Scientist: The target is a DUF433 domain-containing protein from Haliscomenobacter: MSTAALSIDNRIVTDQGILGGQPHIAQRRIRVKDIVQWYDLLKMDADEIAAAYDLELADIFAALAYYYHYRVALQEVWEKEELLVEELRKDMPSKIKRVVDGAN

The starting nanobody, numbered sequentially along its chain, is: EVQLLESGGGEVQPGGSLRLSCAASGFTVSDYLMSWYRQAPGKQREWVSHIEEDGSTAYAESVKGRFTISRDNAKNTLYLQMSSLRAEDTAVYYCARILLFGPRGLDVWGQGTLVTVKP

Backbone model:
């Protein structure tokens, strides 16, 4: 039985051509992946994320619910992507050009 | 060997300023999201601020407008400029590199530097 037939106002969407088709906050360019990063990995409180990125708490908890529903598949994909990026960082440290512009 | 070493902590009066530094070795700070956390006595460690690879920054509401995170890529060093300090800012401050969606064994934390705001 699917109790998920009730919509949370369609807050989490996927669109081809937007963010590589990744699930994201409707009408925003903030992925479910970004919310998980801030909340679960960086340990920001939901109120802090909402304030920092101008989001509603409902957006944040909808993204987290979506993540935990699809957690195994999403974690596999995201972990592989991160390990690949880390491997490239070791091989090509100068590829990050915008961070050498002196602003920070 | 990957390390983070904080410095710049100390005692300061309310309203004063301090700049914390976090020297990194074994990796390039601009390749990663870099963060500051703090832990007050008897409290859990809390997020303070971060700077992303592209230079985007975010701040906890309690420090917004008073603290500025930055980095100097030539020195491979992360900074936290703190101003208008208050008693509630008293804490041990940590810098961290959290490897997103990677094994937790790849996260790096500094030893911490104590900031005390005295009346």
């Amino acid at each position: 039985m699917s109790t998920a037939a009730l919509s949370i106002d369609n807050r989490i969407v996927t669109d081809q051509g937007i963010l590589g088709g990744q699930p994201h906050i409707a009408q925003r360019r903030i992925r479910v992946k970004d919310i998980v990063q801030w909340y679960d990995l960086l340990k920001m409180d939901a109120d802090e994320i909402a304030a920092a990125y101008d989001l509603e708490l409902a957006d944040i908890f909808a993204a987290l619910a979506y993540y935990y529903h699809y957690r195994v598949a999403l974690q596999e994909v995201w972990e592989k992507e991160e390990l690949l990026v880390e491997e490239l960082r070791k091989d090509m440290p100068s590829k990050i050009k915008r961070v050498v512009d002196g602003a920070n | 060997e990957v390390q983070l070493l904080e410095s710049g902590g100390g005692e300061v009066q309310p309203g004063g300023s301090l700049r914390l530094s976090c020297a990194a070795s074994g990796f390039t700070v601009s390749d990663y999201l870099m963060s500051w956390y703090r832990q007050a006595p008897g409290k859990q460690r809390e997020w303070v601020s971060h700077i992303e690879e592209d230079g985007s920054t975010a701040y906890a509401e309690s420090v917004k407008g008073r603290f500025t995170i930055s980095r100097d890529n030539a020195k491979n060093t992360l900074y936290l400029q703190m101003s208008s300090l208050r008693a509630e800012d008293t804490a041990v401050y940590y810098c961290a590199r959290i490897l997103l969606f990677g094994p937790r064994g790849l996260d790096v934390w500094g030893q911490g530097t104590l900031v005390t705001v005295k009346p």

Every structure and outcome here is a computed prediction, with no lab measurement behind it.

Is there any binding penalty from D54S with F101H?

Colleague: Yes, a penalty is predicted. In the binder's CDR3, Phe101 nestles against target Lys33, Val36, Gln37, Leu41 and Trp78, while Asp54 in CDR2 has no stable partner. The variant cannot be placed reliably. Histidine may be too polar for that largely greasy patch, but the two swaps aren't separated.

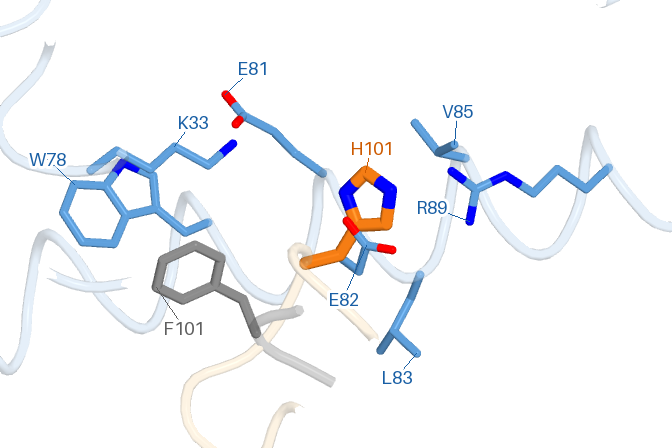
F101H overlaid on the earlier pose near target Lys33, Trp78 and Glu82, with the old side chain gray, the new one orange and target residues blue. Each close-up shows one of several predicted models, with close polar atoms joined by dashes; some don't hold up in repeat predictions, and the text doesn't count them.

Scientist: Should I expect E53I with L100G to boost binding?

Colleague: Yes, a boost is predicted, and this becomes the running best. CDR2 position 53 gives up its salt bridge to target Arg89, and Gly100 in CDR3 only grazes target Gln37 and Leu41, where leucine rested. The binder shifts: its Leu33 reaches target Gln37, its His50 meets Met44, and its Glu52 hydrogen-bonds to Trp38. Binder Tyr32 and Leu99 lose their packing against target Glu86 and Glu82, respectively. Removing bulk may let the nanobody settle differently, though neither swap can take the credit yet.

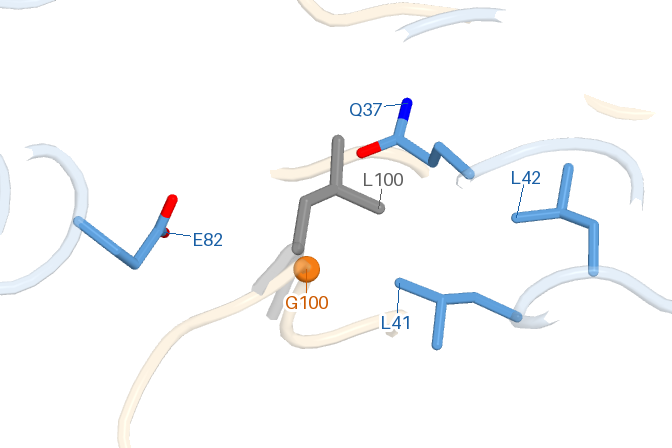
L100G beside target Gln37, Leu41, Leu42 and Glu82.

Scientist: Would you keep a variant with H50Y and F101I, or drop it?

Colleague: Drop it; predicted binding suffers badly. His50 in CDR2 lies against target Leu42 and Met44 and hydrogen-bonds to target Tyr53. With it and Phe101 both replaced, no dependable pose emerges. Tyrosine may crowd the first site, or isoleucine underfill the second.

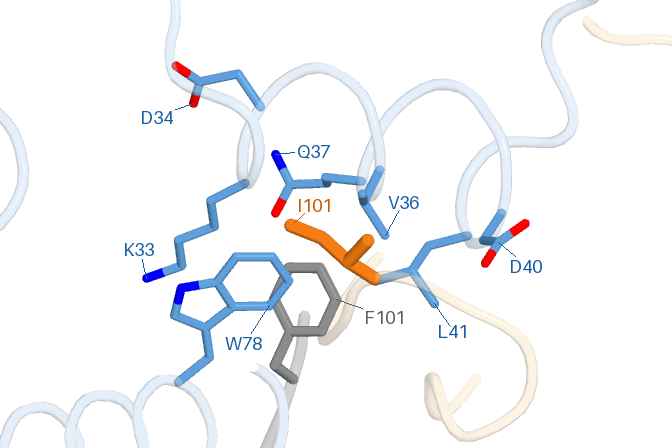
F101I overlaid on the earlier pose near target Val36, Leu41 and Trp78.

Scientist: Can you tell me whether F101Y alone damages the interface?

Colleague: Yes, binding is expected to suffer greatly. Tyrosine adds only a hydroxyl to the binder's ring, yet the complex becomes uncertain. My inference is that the patch around target Val36, Leu41 and Trp78 has no room or partner for a polar tip.

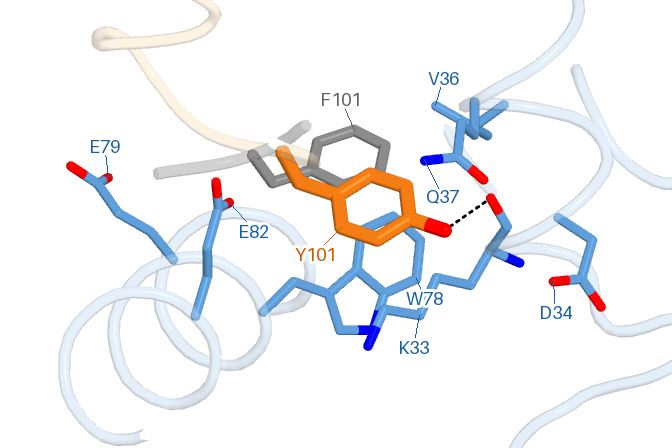
F101Y near target Lys33, Val36, Gln37 and Trp78.

Scientist: Any penalty from I53E with G100I?

Colleague: Yes, a large predicted one. In the running best, binder Ile53 has no lasting contact and Gly100 just brushes target Gln37 and Leu41. The variant has no trustworthy placement to inspect, but a branched side chain at 100 could obstruct the approach or restrict the loop's backbone.

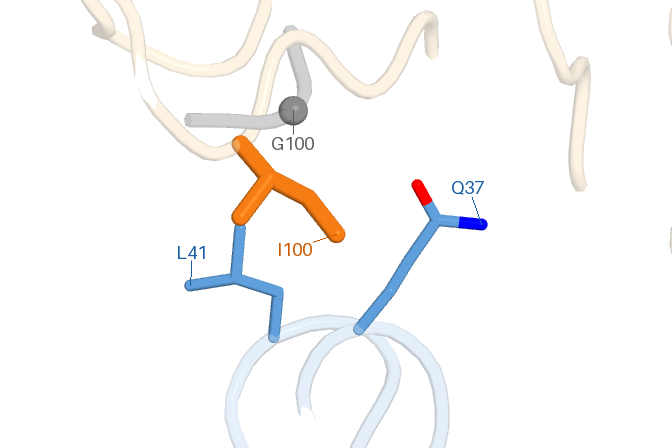
G100I beside target Gln37 and Leu41.

Scientist: Should I expect a boost from I53E by itself?

Colleague: No, expect about the same binding, so Ile53 stays. Neither side chain holds a stable contact, and the old salt bridge doesn't return. Binder Tyr32 regains target Glu86, while binder Leu33 and Tyr37 lose some packing. This points to position 100 as the likely source of both the second round's gain and the previous round's loss.

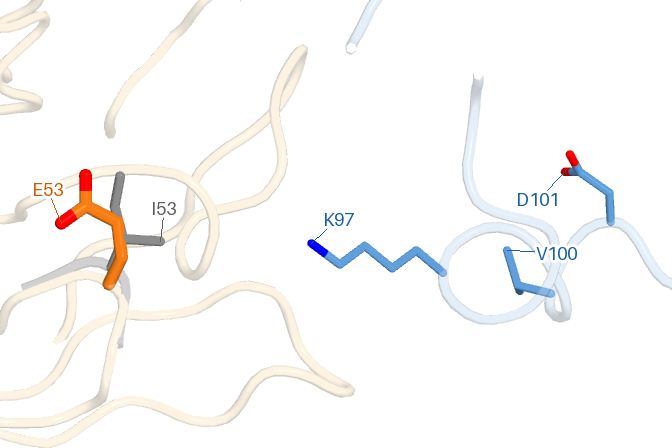
I53E with target Lys97, Val100 and Asp101.

Scientist: Would you keep or drop L99P?

Colleague: Keep it; modelled binding improves, making this the running best. In CDR3, Leu99 skims target Glu82, whereas proline skims target Leu41. The pose moves, bringing binder Ile98 onto that leucine and taking CDR1's Asp31 and Tyr32 off target Arg89. Since proline touches so little, it may help by fixing the loop's shape.

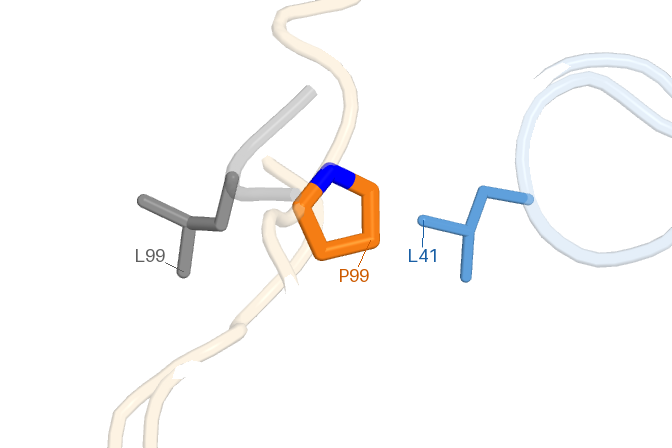
L99P beside target Leu41.

Scientist: Does F101R damage the interface?

Colleague: Yes, the prediction is a severe loss. Binder Phe101 covers its usual patch and also makes a backbone hydrogen bond to target Glu82. With arginine, no convincing arrangement appears. Burying a positive charge among hydrophobic groups and beside target Lys33 is probably costly.

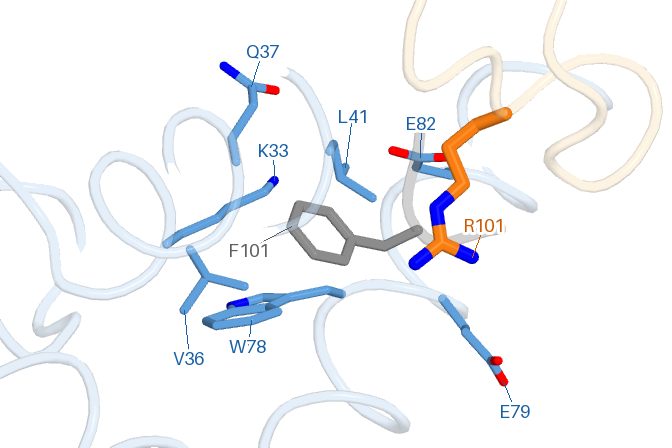
F101R overlaid on the earlier pose near target Lys33, Leu41, Trp78 and Glu82.

Scientist: Is there a binding cost to I98F with F101I?

Colleague: Yes, a heavy computed cost. In CDR3, Phe98 retains isoleucine's contacts with target Leu41 and Leu42 and adds Gln37. Ile101 still reaches target Lys33, Leu41 and Trp78, but loses Val36, Gln37 and the bond to Glu82. Gains elsewhere, including CDR1's return to target Arg89, don't compensate. Poorer filling at 101 is plausible, though Phe98 may contribute.

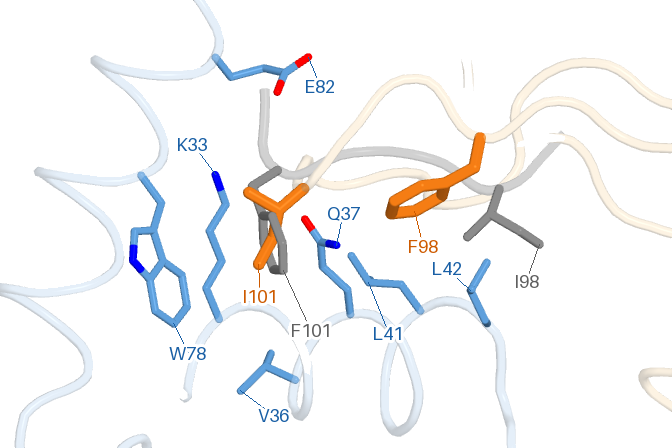
F101I and I98F near target Val36, Gln37, Leu41, Leu42 and Trp78.

Scientist: Is H50L likely to boost binding?

Colleague: No, expect a steep decline. Leucine could in principle pack against target Leu42 and Met44, but it cannot reproduce histidine's hydrogen bond to target Tyr53. That bond or the flat ring may be what matters; the variant's pose is too uncertain to tell.

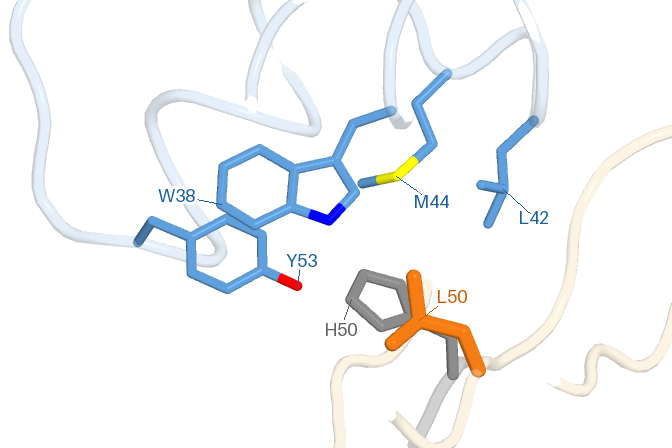
H50L among target Trp38, Leu42, Met44 and Tyr53.

Scientist: What about E52V with I98Y: keep or drop?

Colleague: Drop it; binding is predicted to be far weaker. Binder Glu52 hydrogen-bonds to target Gln37 and Trp38, which valine's side chain cannot do. Tyrosine at 98 also brings a large, polar-tipped ring to target Leu41 and Leu42. Either could explain why the nanobody finds no clear position.

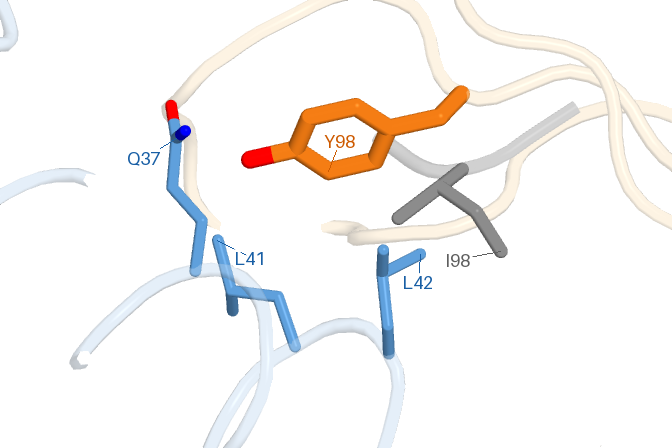
I98Y beside target Gln37, Leu41 and Leu42.

Scientist: Could you tell me whether E52L with P103W harms the interface?

Colleague: Yes, modelled binding falls sharply. Binder Leu52 loses glutamate's hydrogen bonds and only grazes target Trp38 and Tyr53. In CDR3, Pro103 rests on target Leu83, while tryptophan finds no consistent partner despite its size. Both swaps remove contacts, so I can't blame just one.

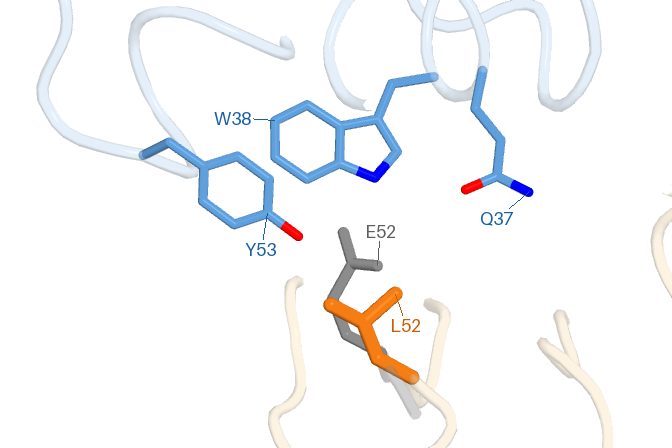
E52L near target Gln37, Trp38 and Tyr53.

Scientist: Any penalty from H50S with E52T?

Colleague: Yes, a large one is predicted. Both new CDR2 residues can form hydrogen bonds, but they may be too short to reach target Tyr53, Gln37 and Trp38 as the originals do. Without a reliable pose, that remains an inference about the pair.

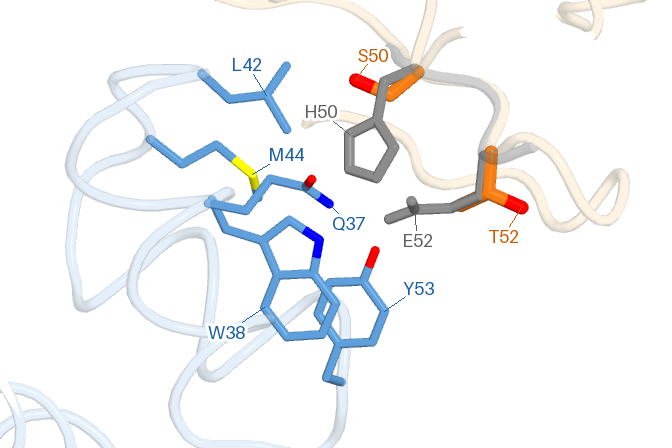
H50S and E52T overlaid on the earlier pose near target Gln37, Trp38, Met44 and Tyr53.

Scientist: Should I expect P99L with P103I to strengthen binding?

Colleague: No, expect a decline. Binder position 99 makes only glancing contact with target Leu41 either way, while Ile103 trades proline's packing on target Leu83 for a light touch on Glu82. Undoing the favorable L99P could account for this, leaving the effect of P103I unclear.

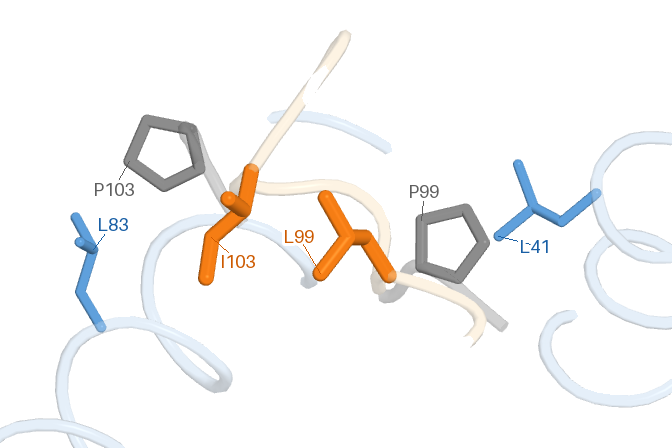
P103I and P99L with target Leu41 and Leu83.

Scientist: Would you keep H50F with F101Y?

Colleague: I'd drop it; computed binding is much worse. No credible complex forms in the prediction. Phenylalanine at binder position 50 offers a ring but no hydrogen bond to target Tyr53. However, F101Y is very unfavorable alone in an earlier round, so this says little about H50F.

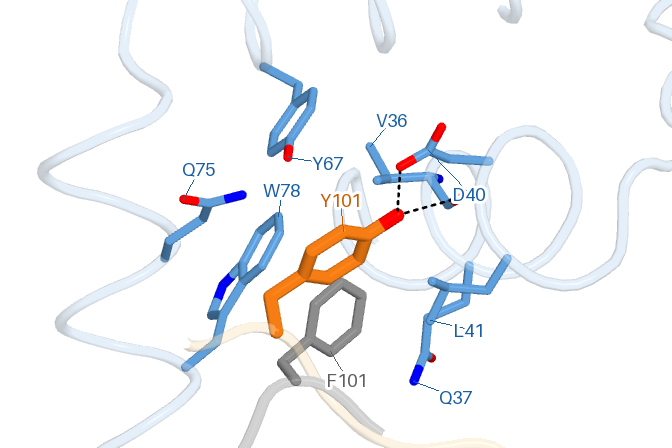
F101Y near target Val36, Gln37, Leu41 and Trp78.

Scientist: Do P99L and F101L together damage the interface?

Colleague: Yes, a large loss of binding is expected. Binder Leu101 packs against the same target residues as phenylalanine, but the backbone bond to target Glu82 disappears and binder Leu33 leaves target Gln37. CDR1 regains target Arg89, and binder Pro103 picks up Glu79. The drop exceeds what reversing L99P would suggest, hinting that leucine cannot match the ring's fit.

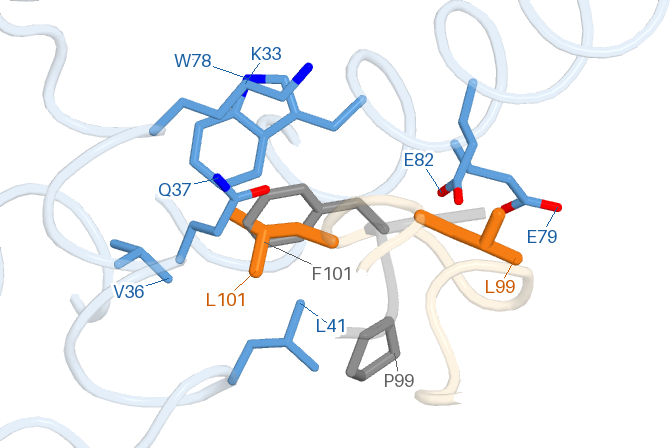
F101L and P99L near target Val36, Gln37, Leu41, Trp78 and Glu82.

Scientist: Which design comes out best overall?

Colleague: The one carrying E53I, L99P and L100G. Its predicted binding is far better than the start's, with moderate confidence in the interface: EVQLLESGGGEVQPGGSLRLSCAASGFTVSDYLMSWYRQAPGKQREWVSHIEIDGSTAYAESVKGRFTISRDNAKNTLYLQMSSLRAEDTAVYYCARIPGFGPRGLDVWGQGTLVTVKP

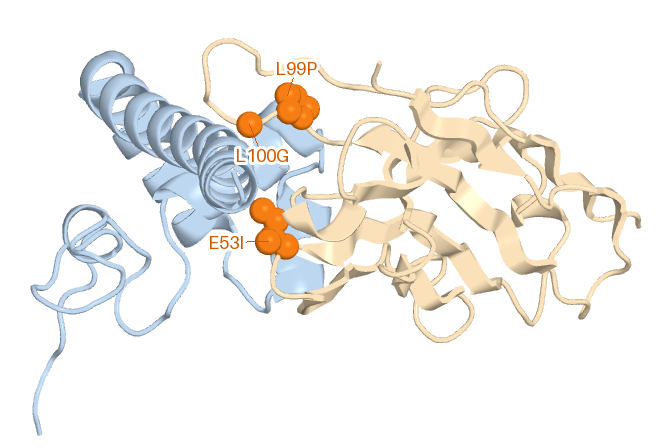
The whole final complex, with the target pale blue, the binder pale orange and side chains that differ from the start as orange spheres.

Scientist: So what does this target want from a binder?

Colleague: The predictions favor phenylalanine at binder position 101, against the helical patch of target Lys33, Val36, Gln37, Leu41 and Trp78. They favor Pro99 and Gly100 beside it, probably for loop shape and clearance. Compact nonpolar residues flank these: Ile98 on target Leu41 and Leu42, and Pro103 on target Leu83. The backbone at 101 and 102 hydrogen-bonds to target Glu82.

In CDR2, they favor polar side chains with enough reach: His50 for target Tyr53, and Glu52 for target Gln37 and Trp38. Binder position 53 accepts isoleucine or glutamate. Binder Leu33, Tyr37, Trp47, Ala58 and Glu61 complete the interface, though no swap tests them.

They argue against bulk at 100 and against polar, charged or aliphatic replacements at 101, although several of those come only in paired swaps. Variants replacing His50 or Glu52 also fare poorly, and recovering contact with target Arg89 never makes up for disturbing these central positions.